Side-chain changes in a minibinder against an Hpt domain-containing protein

The target is an Hpt domain-containing protein from Roseobacteraceae: MINWDRVTELREEIGPEDFAEVVEIFLEEVEQVTSRLETAPSMASLGADLHFLKGGALNLGFNAFSTLCQAGETSCAEGTPESVDIARILQAYAESKAEFQAQLNA

The starting design is a 65-residue minibinder: MAEKYRGLTRAETRVLMTRDLPGNKAMLAEFLAEVEADGYISLFARRVIELMQQEVAEKERVLAQ

In silico complex, binder last:
Amino acid sequence: MINWDRVTELREEIGPEDFAEVVEIFLEEVEQVTSRLETAPSMASLGADLHFLKGGALNLGFNAFSTLCQAGETSCAEGTPESVDIARILQAYAESKAEFQAQLNA
Amino acid sequence: MAEKYRGLTRAETRVLMTRDLPGNKAMLAEFLAEVEADGYISLFARRVIELMQQEVAEKERVLAQ
Repeated sequence: MINWDRVTELREEIGPEDFAEVVEIFLEEVEQVTSRLETAPSMASLGADLHFLKGGALNLGFNAFSTLCQAGETSCAEGTPESVDIARILQAYAESKAEFQAQLNA
Repeated sequence: MAEKYRGLTRAETRVLMTRDLPGNKAMLAEFLAEVEADGYISLFARRVIELMQQEVAEKERVLAQ
């Protein structure tokens, strides 16, 4: 679900305090978008939202979440935004975040 | 950065910074390439790039002494 080699490499390169800061920025930035998708999704912006989530997720190694975002972005590009399983995407994020935070606290 | 090298002599620190610098530069290049490919920069990516640039600059400054 998560690319832990990527996560560990980043933490080692910038140190634990700065890593915690960038993780908080990542979570806040992603959750602004996922919150909007959960409460007031816009079919007009869904493709752009998923593109943003995909890129951010890859940067921190949220590979499972990123894969679902990419599939949804593809659906939007093919003209079928209504086929995107937003609930599944949001679930994958929640599961990834939970796994991520559990490992950080270990 | 200081935490990673805490308790080392100057010579030991220089050895490890020389070892670590290529990895720092590689990760920075990956983030820069991803921003260029996407055509915009997230707040997360911007902060990581900033921190990695600071790390590279600090190591290069120390190694030049």

Every structure and every effect on binding described here is a computational prediction, not a measurement.

Round 1 makes the change F44→Q in the binder's second helix. F44 rests against target V22, F26, N59 and L60, and its backbone hydrogen bonds to target E29. When introduced into this binder, F44→Q is predicted to impair binding. The variant has no reliable placement on the target, probably because a polar amide is a poor substitute for an aromatic ring on this largely nonpolar patch. The starting sequence remains the working design.

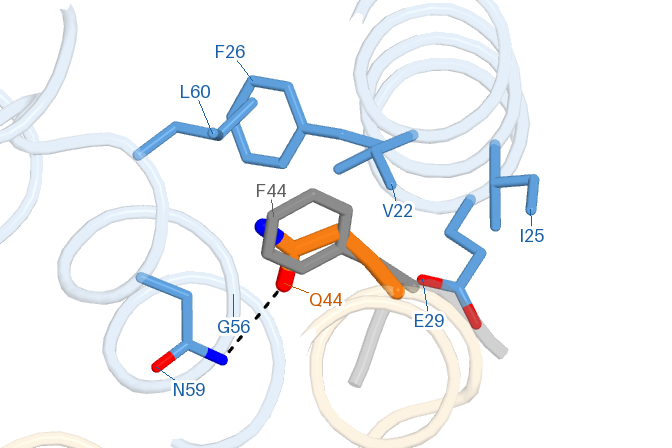
Binder F44→Q near target V22, F26, N59 and L60, with the old side chain gray, the new one orange and target residues blue. These views use one predicted model apiece and draw its polar contacts as dashes; a bond that most other predictions lack is treated as absent in the text.

Round 2 combines M1→S and L51→A. M1, at the binder's N terminus, has no lasting target contact, while L51 in the second helix lies against target I14 and D18. The predicted effect on binding is strongly positive. A51 keeps both partners, and S1 grazes target I14, G15 and P16. Binder N24 gains a backbone hydrogen bond to target E13, and binder E34 a hydrogen bond to target N59. Smaller side chains may let the binder settle more snugly, though neither change can be credited alone. Both enter the working design.

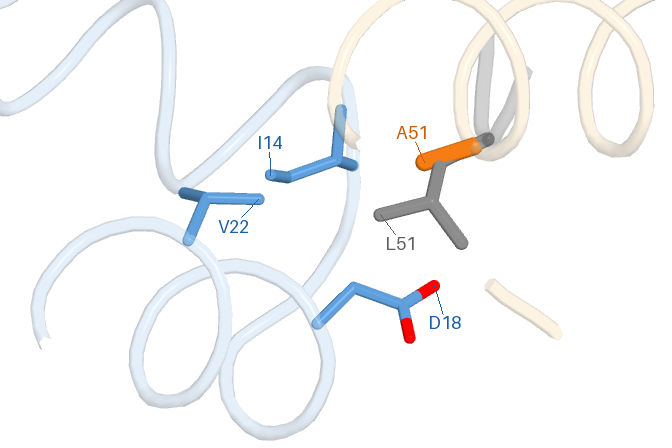
Binder L51→A beside target I14, D18 and V22.

Round 3 pairs N24→Q in the first helix with E55→A in the second. N24 hydrogen bonds to target E13 through both side chain and backbone, and E55 only brushes target E13 and I14. The pair renders the binder less potent in the prediction. Q24 still hydrogen bonds to E13, though no longer through its own backbone, and A55 grazes E13 alone. Binder F44 picks up target G56, but binder V48 loses target L10. The longer amide may nudge the binder out of register. Neither change is kept.

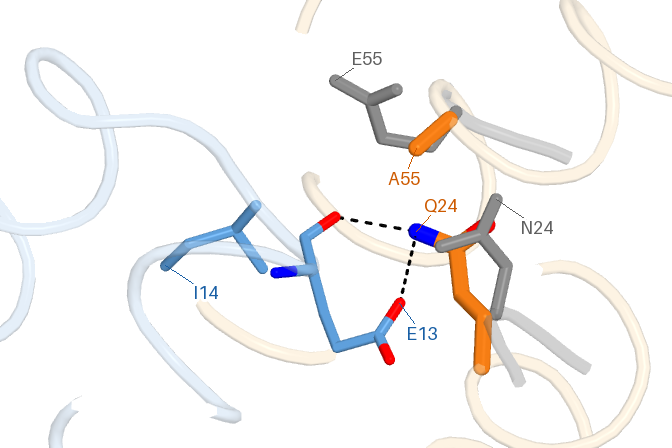
Binder N24→Q and E55→A with target E13 and I14.

Round 4 tries F44→K, replacing the ring that sits among target V22, F26, N59 and L60. This change greatly weakens predicted affinity, and no dependable bound arrangement emerges. Although lysine has a long hydrocarbon stem, its charged tip is presumably costly to bury against valine, phenylalanine and leucine. F44 stays.

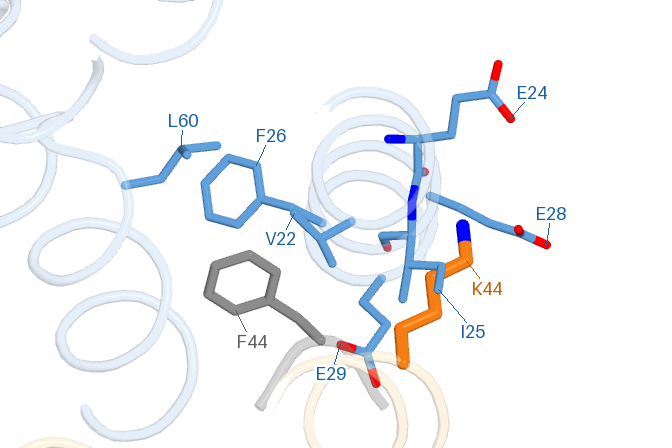
Binder F44→K, overlaid on the earlier design's pose, near target V22, F26, E29 and L60.

Round 5 makes the change S1→Y, at the binder serine that lightly touches target I14, G15 and P16. The computed outcome for binding is a steep decline. Y1 finds no stable partner on the target. Losing such faint contacts hardly explains so large an effect, although a preference for a small residue here would also fit round 2. S1 is retained.

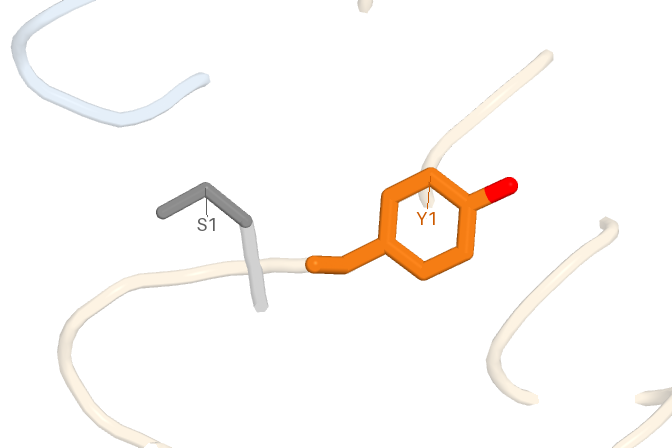
Binder S1→Y, with the old binder overlaid on the new pose and no target residue near enough to draw.

Round 6 introduces D38→N in the first helix, where the aspartate hydrogen bonds to target H51. In the prediction, this change seems to help binding. N38 makes a hydrogen bond to the same histidine, and binder F44 loses touch with target L60, so the contacts do not account for the gain. One possibility is that shedding a negative charge suits a target surface rich in acidic residues. N38 joins the working design.

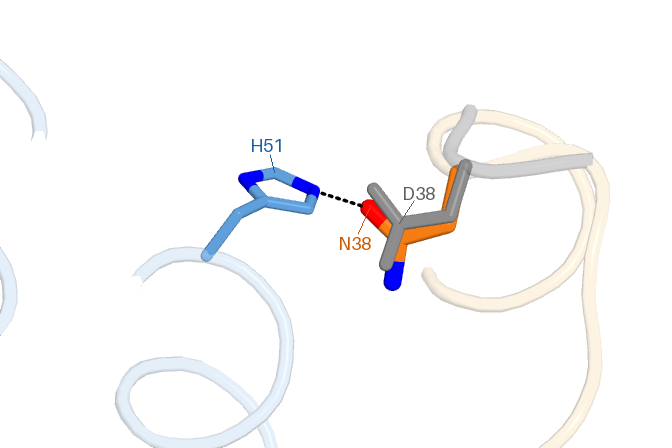
Binder D38→N beside target H51.

Round 7 alters the second helix with A51→M and E55→P. A51 lies against target I14 and D18, and E55 sits near the like charge of D18. Introduced together, the changes are predicted to impair binding severely. M51 extends its contacts to target E21 and V22, while P55 has no steady partner. Binder F44 regains target L60, but binder R47 loses its salt bridge to target D18 and its packing against E21. Methionine may crowd the arginine, proline may distort the helix, or both. The working design is unchanged.

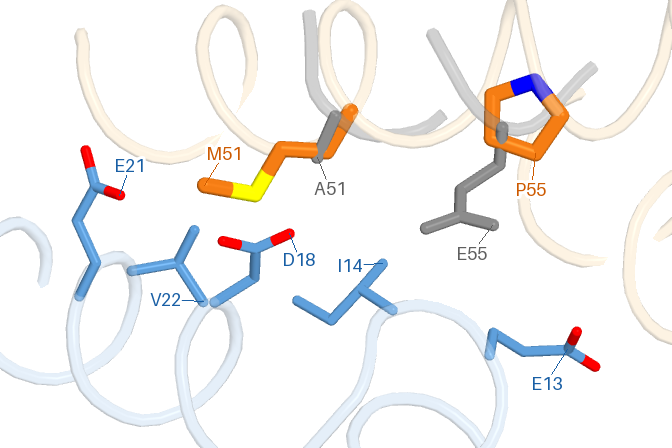
Binder A51→M and E55→P with target E13, I14, D18, E21 and V22.

Round 8 combines T18→A in the binder's first helix with A45→T in its second. Neither original residue touches the target consistently. The modelled effect on binding is negative. A18 remains out of contact, and T45 just reaches target N59. Binder L43 shifts its packing from target E29 to I25, while binder F31 and F44 gain target R6 and L60, respectively. Binder N38 loses its hydrogen bond to target H51, and binder R47 its salt bridge to target D18. Residues outside the interface can apparently influence how it fits together. Both changes are dropped.

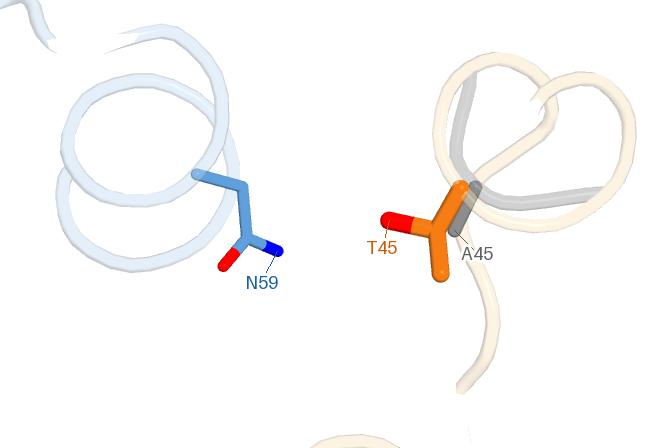
Binder A45→T next to target N59.

Round 9 tests R47→N in the second helix. The arginine forms salt bridges with target D18 and E21 and lies along target E21, V22 and I25. The change is expected to render the binder less potent. N47 reaches only I25. Binder F31 gains target L10 and binder Y40 hydrogen bonds to the backbone of target H51 and F52, while binder N38 loses its bond to H51. A short, neutral amide probably cannot replace a side chain that both covers nonpolar surface and pairs with two carboxylates. R47 stays.

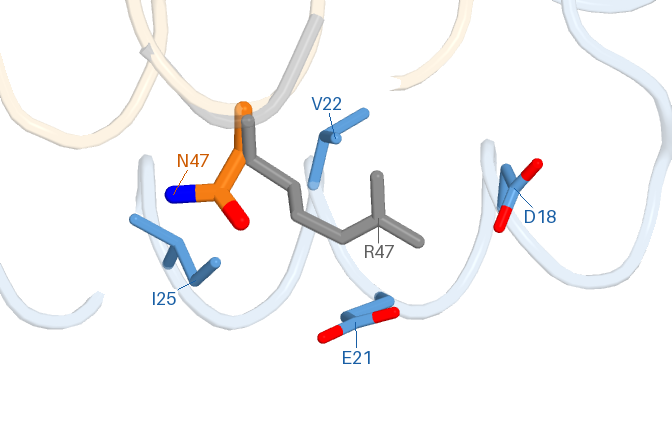
Binder R47→N with target D18, E21, V22 and I25.

Round 10 brings together E34→Q in the first helix and M52→L in the second. E34 hydrogen bonds to target N59, and M52 rests on target E13 and I14. The pair greatly improves predicted affinity. Q34 and L52 keep those same interactions, so the contacts offer no direct explanation. Glutamine may ease repulsion from the acidic target, and leucine, being less flexible than methionine, may pack at a lower entropic cost. Their contributions cannot be separated, and both are carried forward.

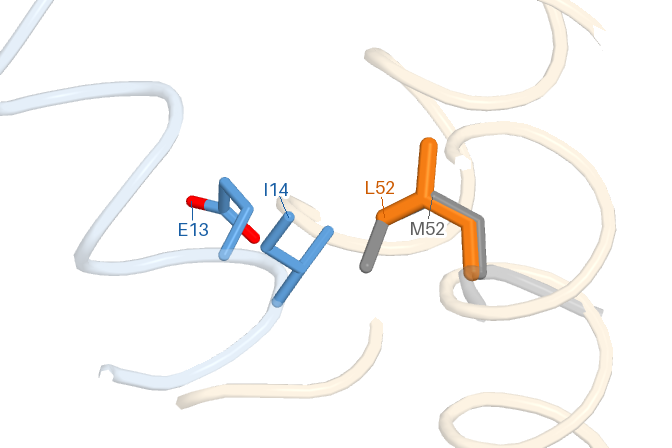
Binder M52→L against target E13 and I14.

Round 11 applies F44→Q to the updated working design, in which the ring contacts target L10, V22, F26 and N59 and the backbone bonds to target E29. The predicted outcome is a large decline in binding. As in round 1, the variant cannot be positioned with confidence, suggesting that gains elsewhere have not removed the need for a nonpolar side chain here. F44 is kept.

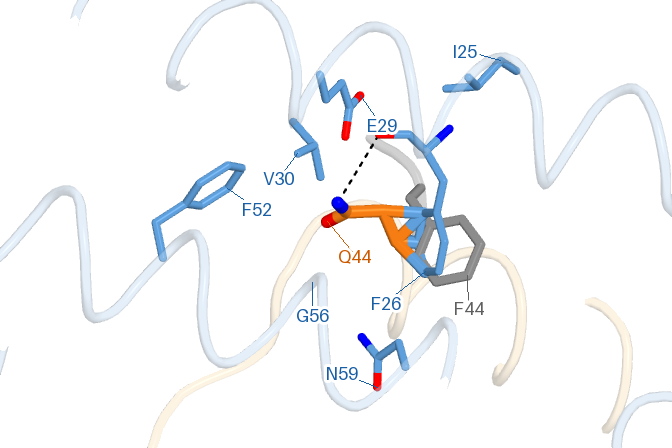
Binder F44→Q among target I25, F26, E29, G56 and N59.

Round 12 makes the changes Y40→L and S42→F in the loop between the binder's helices. Y40 leans on target H51 and F52, and S42 also meets F52. Computationally, the pair seems to hurt binding badly. The bound arrangement is too uncertain to assign new contacts. Leucine may cover the target's rings less well than tyrosine does, or phenylalanine may be too large for the serine's place. The loop is left as it was.

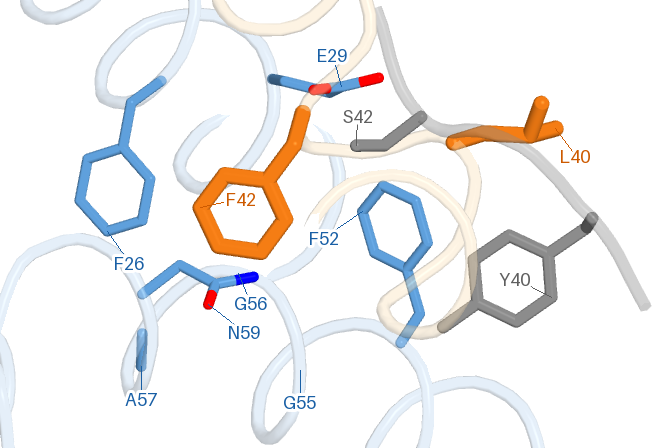
Binder Y40→L and S42→F, overlaid on the earlier design's pose, near target F26, E29, F52 and G56.

Round 13 tries N38→S. In the current working design, N38 makes only glancing contact with target H51. When introduced into this binder, serine has essentially no effect on predicted binding. It brushes H51 just as lightly. Either small, neutral polar residue appears acceptable, which fits the idea that charge was what mattered in round 6. The working design keeps N38.

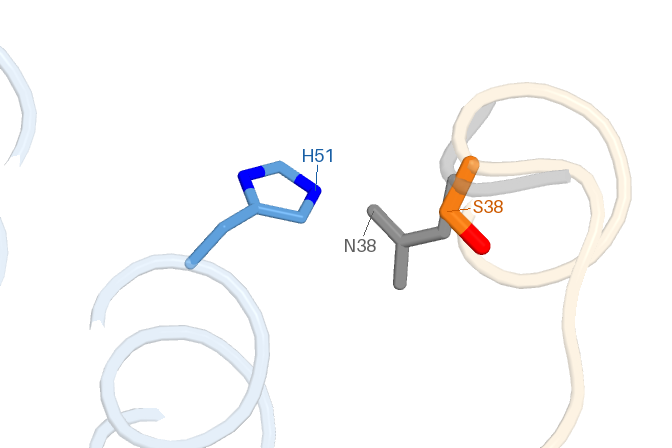
Binder N38→S beside target H51.

Round 14 introduces E30→F in the first helix, where the glutamate forms a salt bridge with target R6. The computed effect on binding is strongly negative, and no well-defined complex results. Phenylalanine cannot form that ion pair, and it adds bulk at a polar site. An acidic binder residue thus seems valuable where it faces a positive charge, even on this acidic target. E30 is retained.

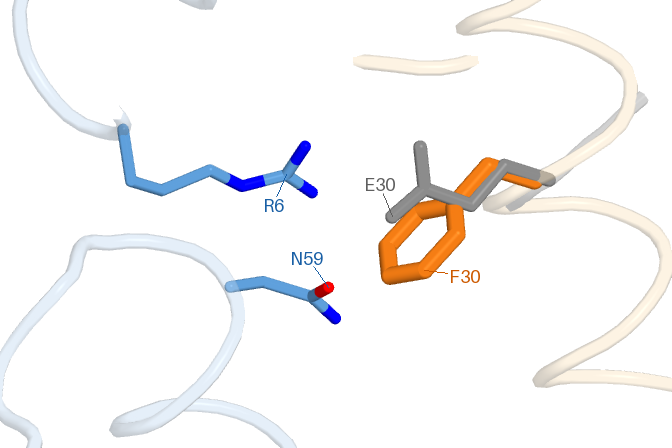
Binder E30→F, overlaid on the earlier design's pose, with target R6 and N59.

Round 15 changes two neighbors in the second helix, L43→R and F44→M. L43 lies against target E29, F44 contacts target L10, V22, F26 and N59, and both backbones hydrogen bond to E29. The pair leaves the binder about equally potent in the prediction. Both backbone bonds survive. R43 runs along target I25 and E29 and forms a salt bridge with target E28, while M44 covers target V22, F26, N59 and L60. Methionine plausibly supplies the nonpolar bulk of the ring, although the two changes could be offsetting each other. Neither is adopted.

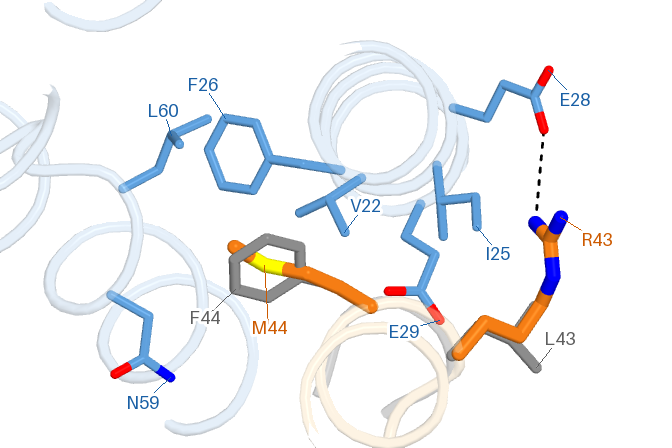
Binder L43→R and F44→M with target V22, I25, F26, E28, E29, N59 and L60.

Round 16 pairs F31→W with F44→N. F31, in the first helix, touches target N59, and F44 occupies the patch formed by target L10, V22, F26 and N59. These changes sharply weaken modelled affinity. W31 now meets target F26 and E29, N44 moves to target I25 and hydrogen bonds to target E28, and binder Q34 loses its bond to N59. The binder appears to have slid across the surface. A polar residue at position 44 is a likely cause, given the earlier rounds, but the larger tryptophan may contribute. Both are set aside.

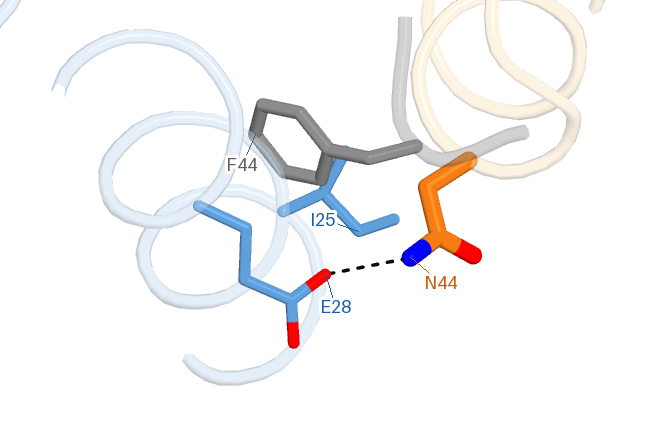
Binder F44→N near target I25 and E28, with the old binder overlaid on the new pose.

Round 17 makes L43→R alone, at the leucine that contacts target E29 through both side chain and backbone. By prediction, the change seems neutral for binding. R43 keeps those interactions and again adds contact with target I25 and a salt bridge to target E28. The new ion pair may only repay the cost of removing water from its charges. This result also implies that methionine was tolerated in round 15 without help from the arginine. L43 stays.

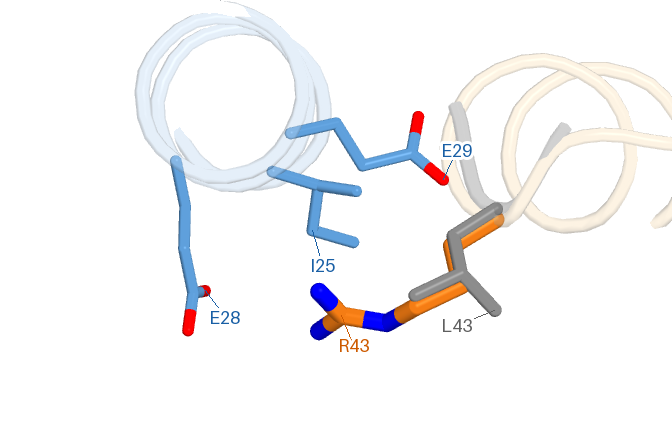
Binder L43→R with target I25, E28 and E29.

Round 18 combines N24→Q and Q34→R in the first helix. N24 is hydrogen bonded to both the side chain and the backbone of target E13, and Q34 to target N59. Together, the changes are predicted to impair binding greatly, leaving no trustworthy placement of the binder. Glutamine may be too long to reproduce the geometry at E13, as round 3 suggests, and arginine may be crowded or repelled near target R6. Neither change is isolated here, and neither is kept.

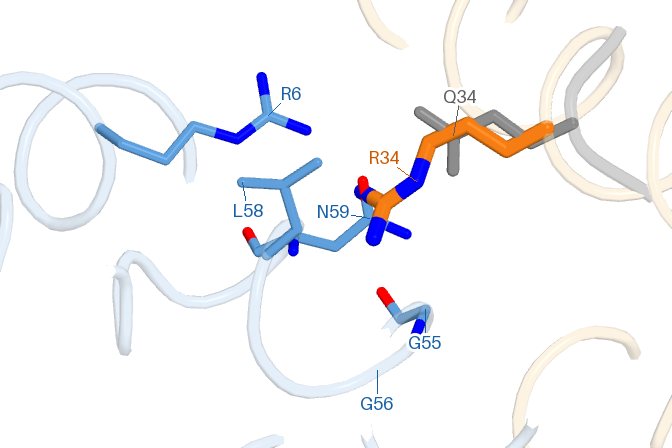
Binder Q34→R, overlaid on the earlier design's pose, near target R6, G55, G56, L58 and N59.

The best design in the series is the working design from round 10, which carries M1→S, E34→Q, D38→N, L51→A and M52→L. It is predicted to bind far better than the starting design, and its interface is modelled with confidence.

Its sequence is: SAEKYRGLTRAETRVLMTRDLPGNKAMLAEFLAQVEANGYISLFARRVIEALQQEVAEKERVLAQ

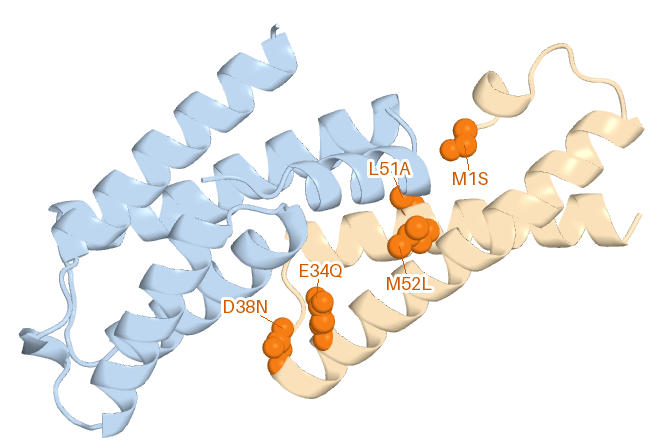
The whole final complex, with the target pale blue, the binder pale orange and side chains that differ from the start as orange spheres.

The predictions favor a binder with a nonpolar center and well-matched polar contacts around it. Binder position 44 needs a sizeable hydrophobic side chain against target V22 and F26, either phenylalanine or, apparently, methionine. Binder M27, V48 and L52 extend the packing toward target L10, E13 and I14, while binder Y40 and S42 cover target F52. Around this center, the favored design has an asparagine at position 24 bonded to target E13, a glutamate at 30 paired with target R6, a glutamine at 34 bonded to target N59, and an arginine at 47 bridging target D18 and E21.

The predictions also favor a small, neutral polar residue at binder position 38 and small residues at 1 and 51, although the evidence for positions 24, 34, 40, 42, 51 and 52 comes only from paired changes. Position 43 accepts leucine or arginine, with no predicted reward for the extra salt bridge. The changes to avoid are a polar or charged residue at 44, loss of the salt bridges at 30 or 47, and tyrosine at the N terminus. Less certainly, the predictions also disfavor added bulk at 42 or 51 and proline at 55 in the second helix.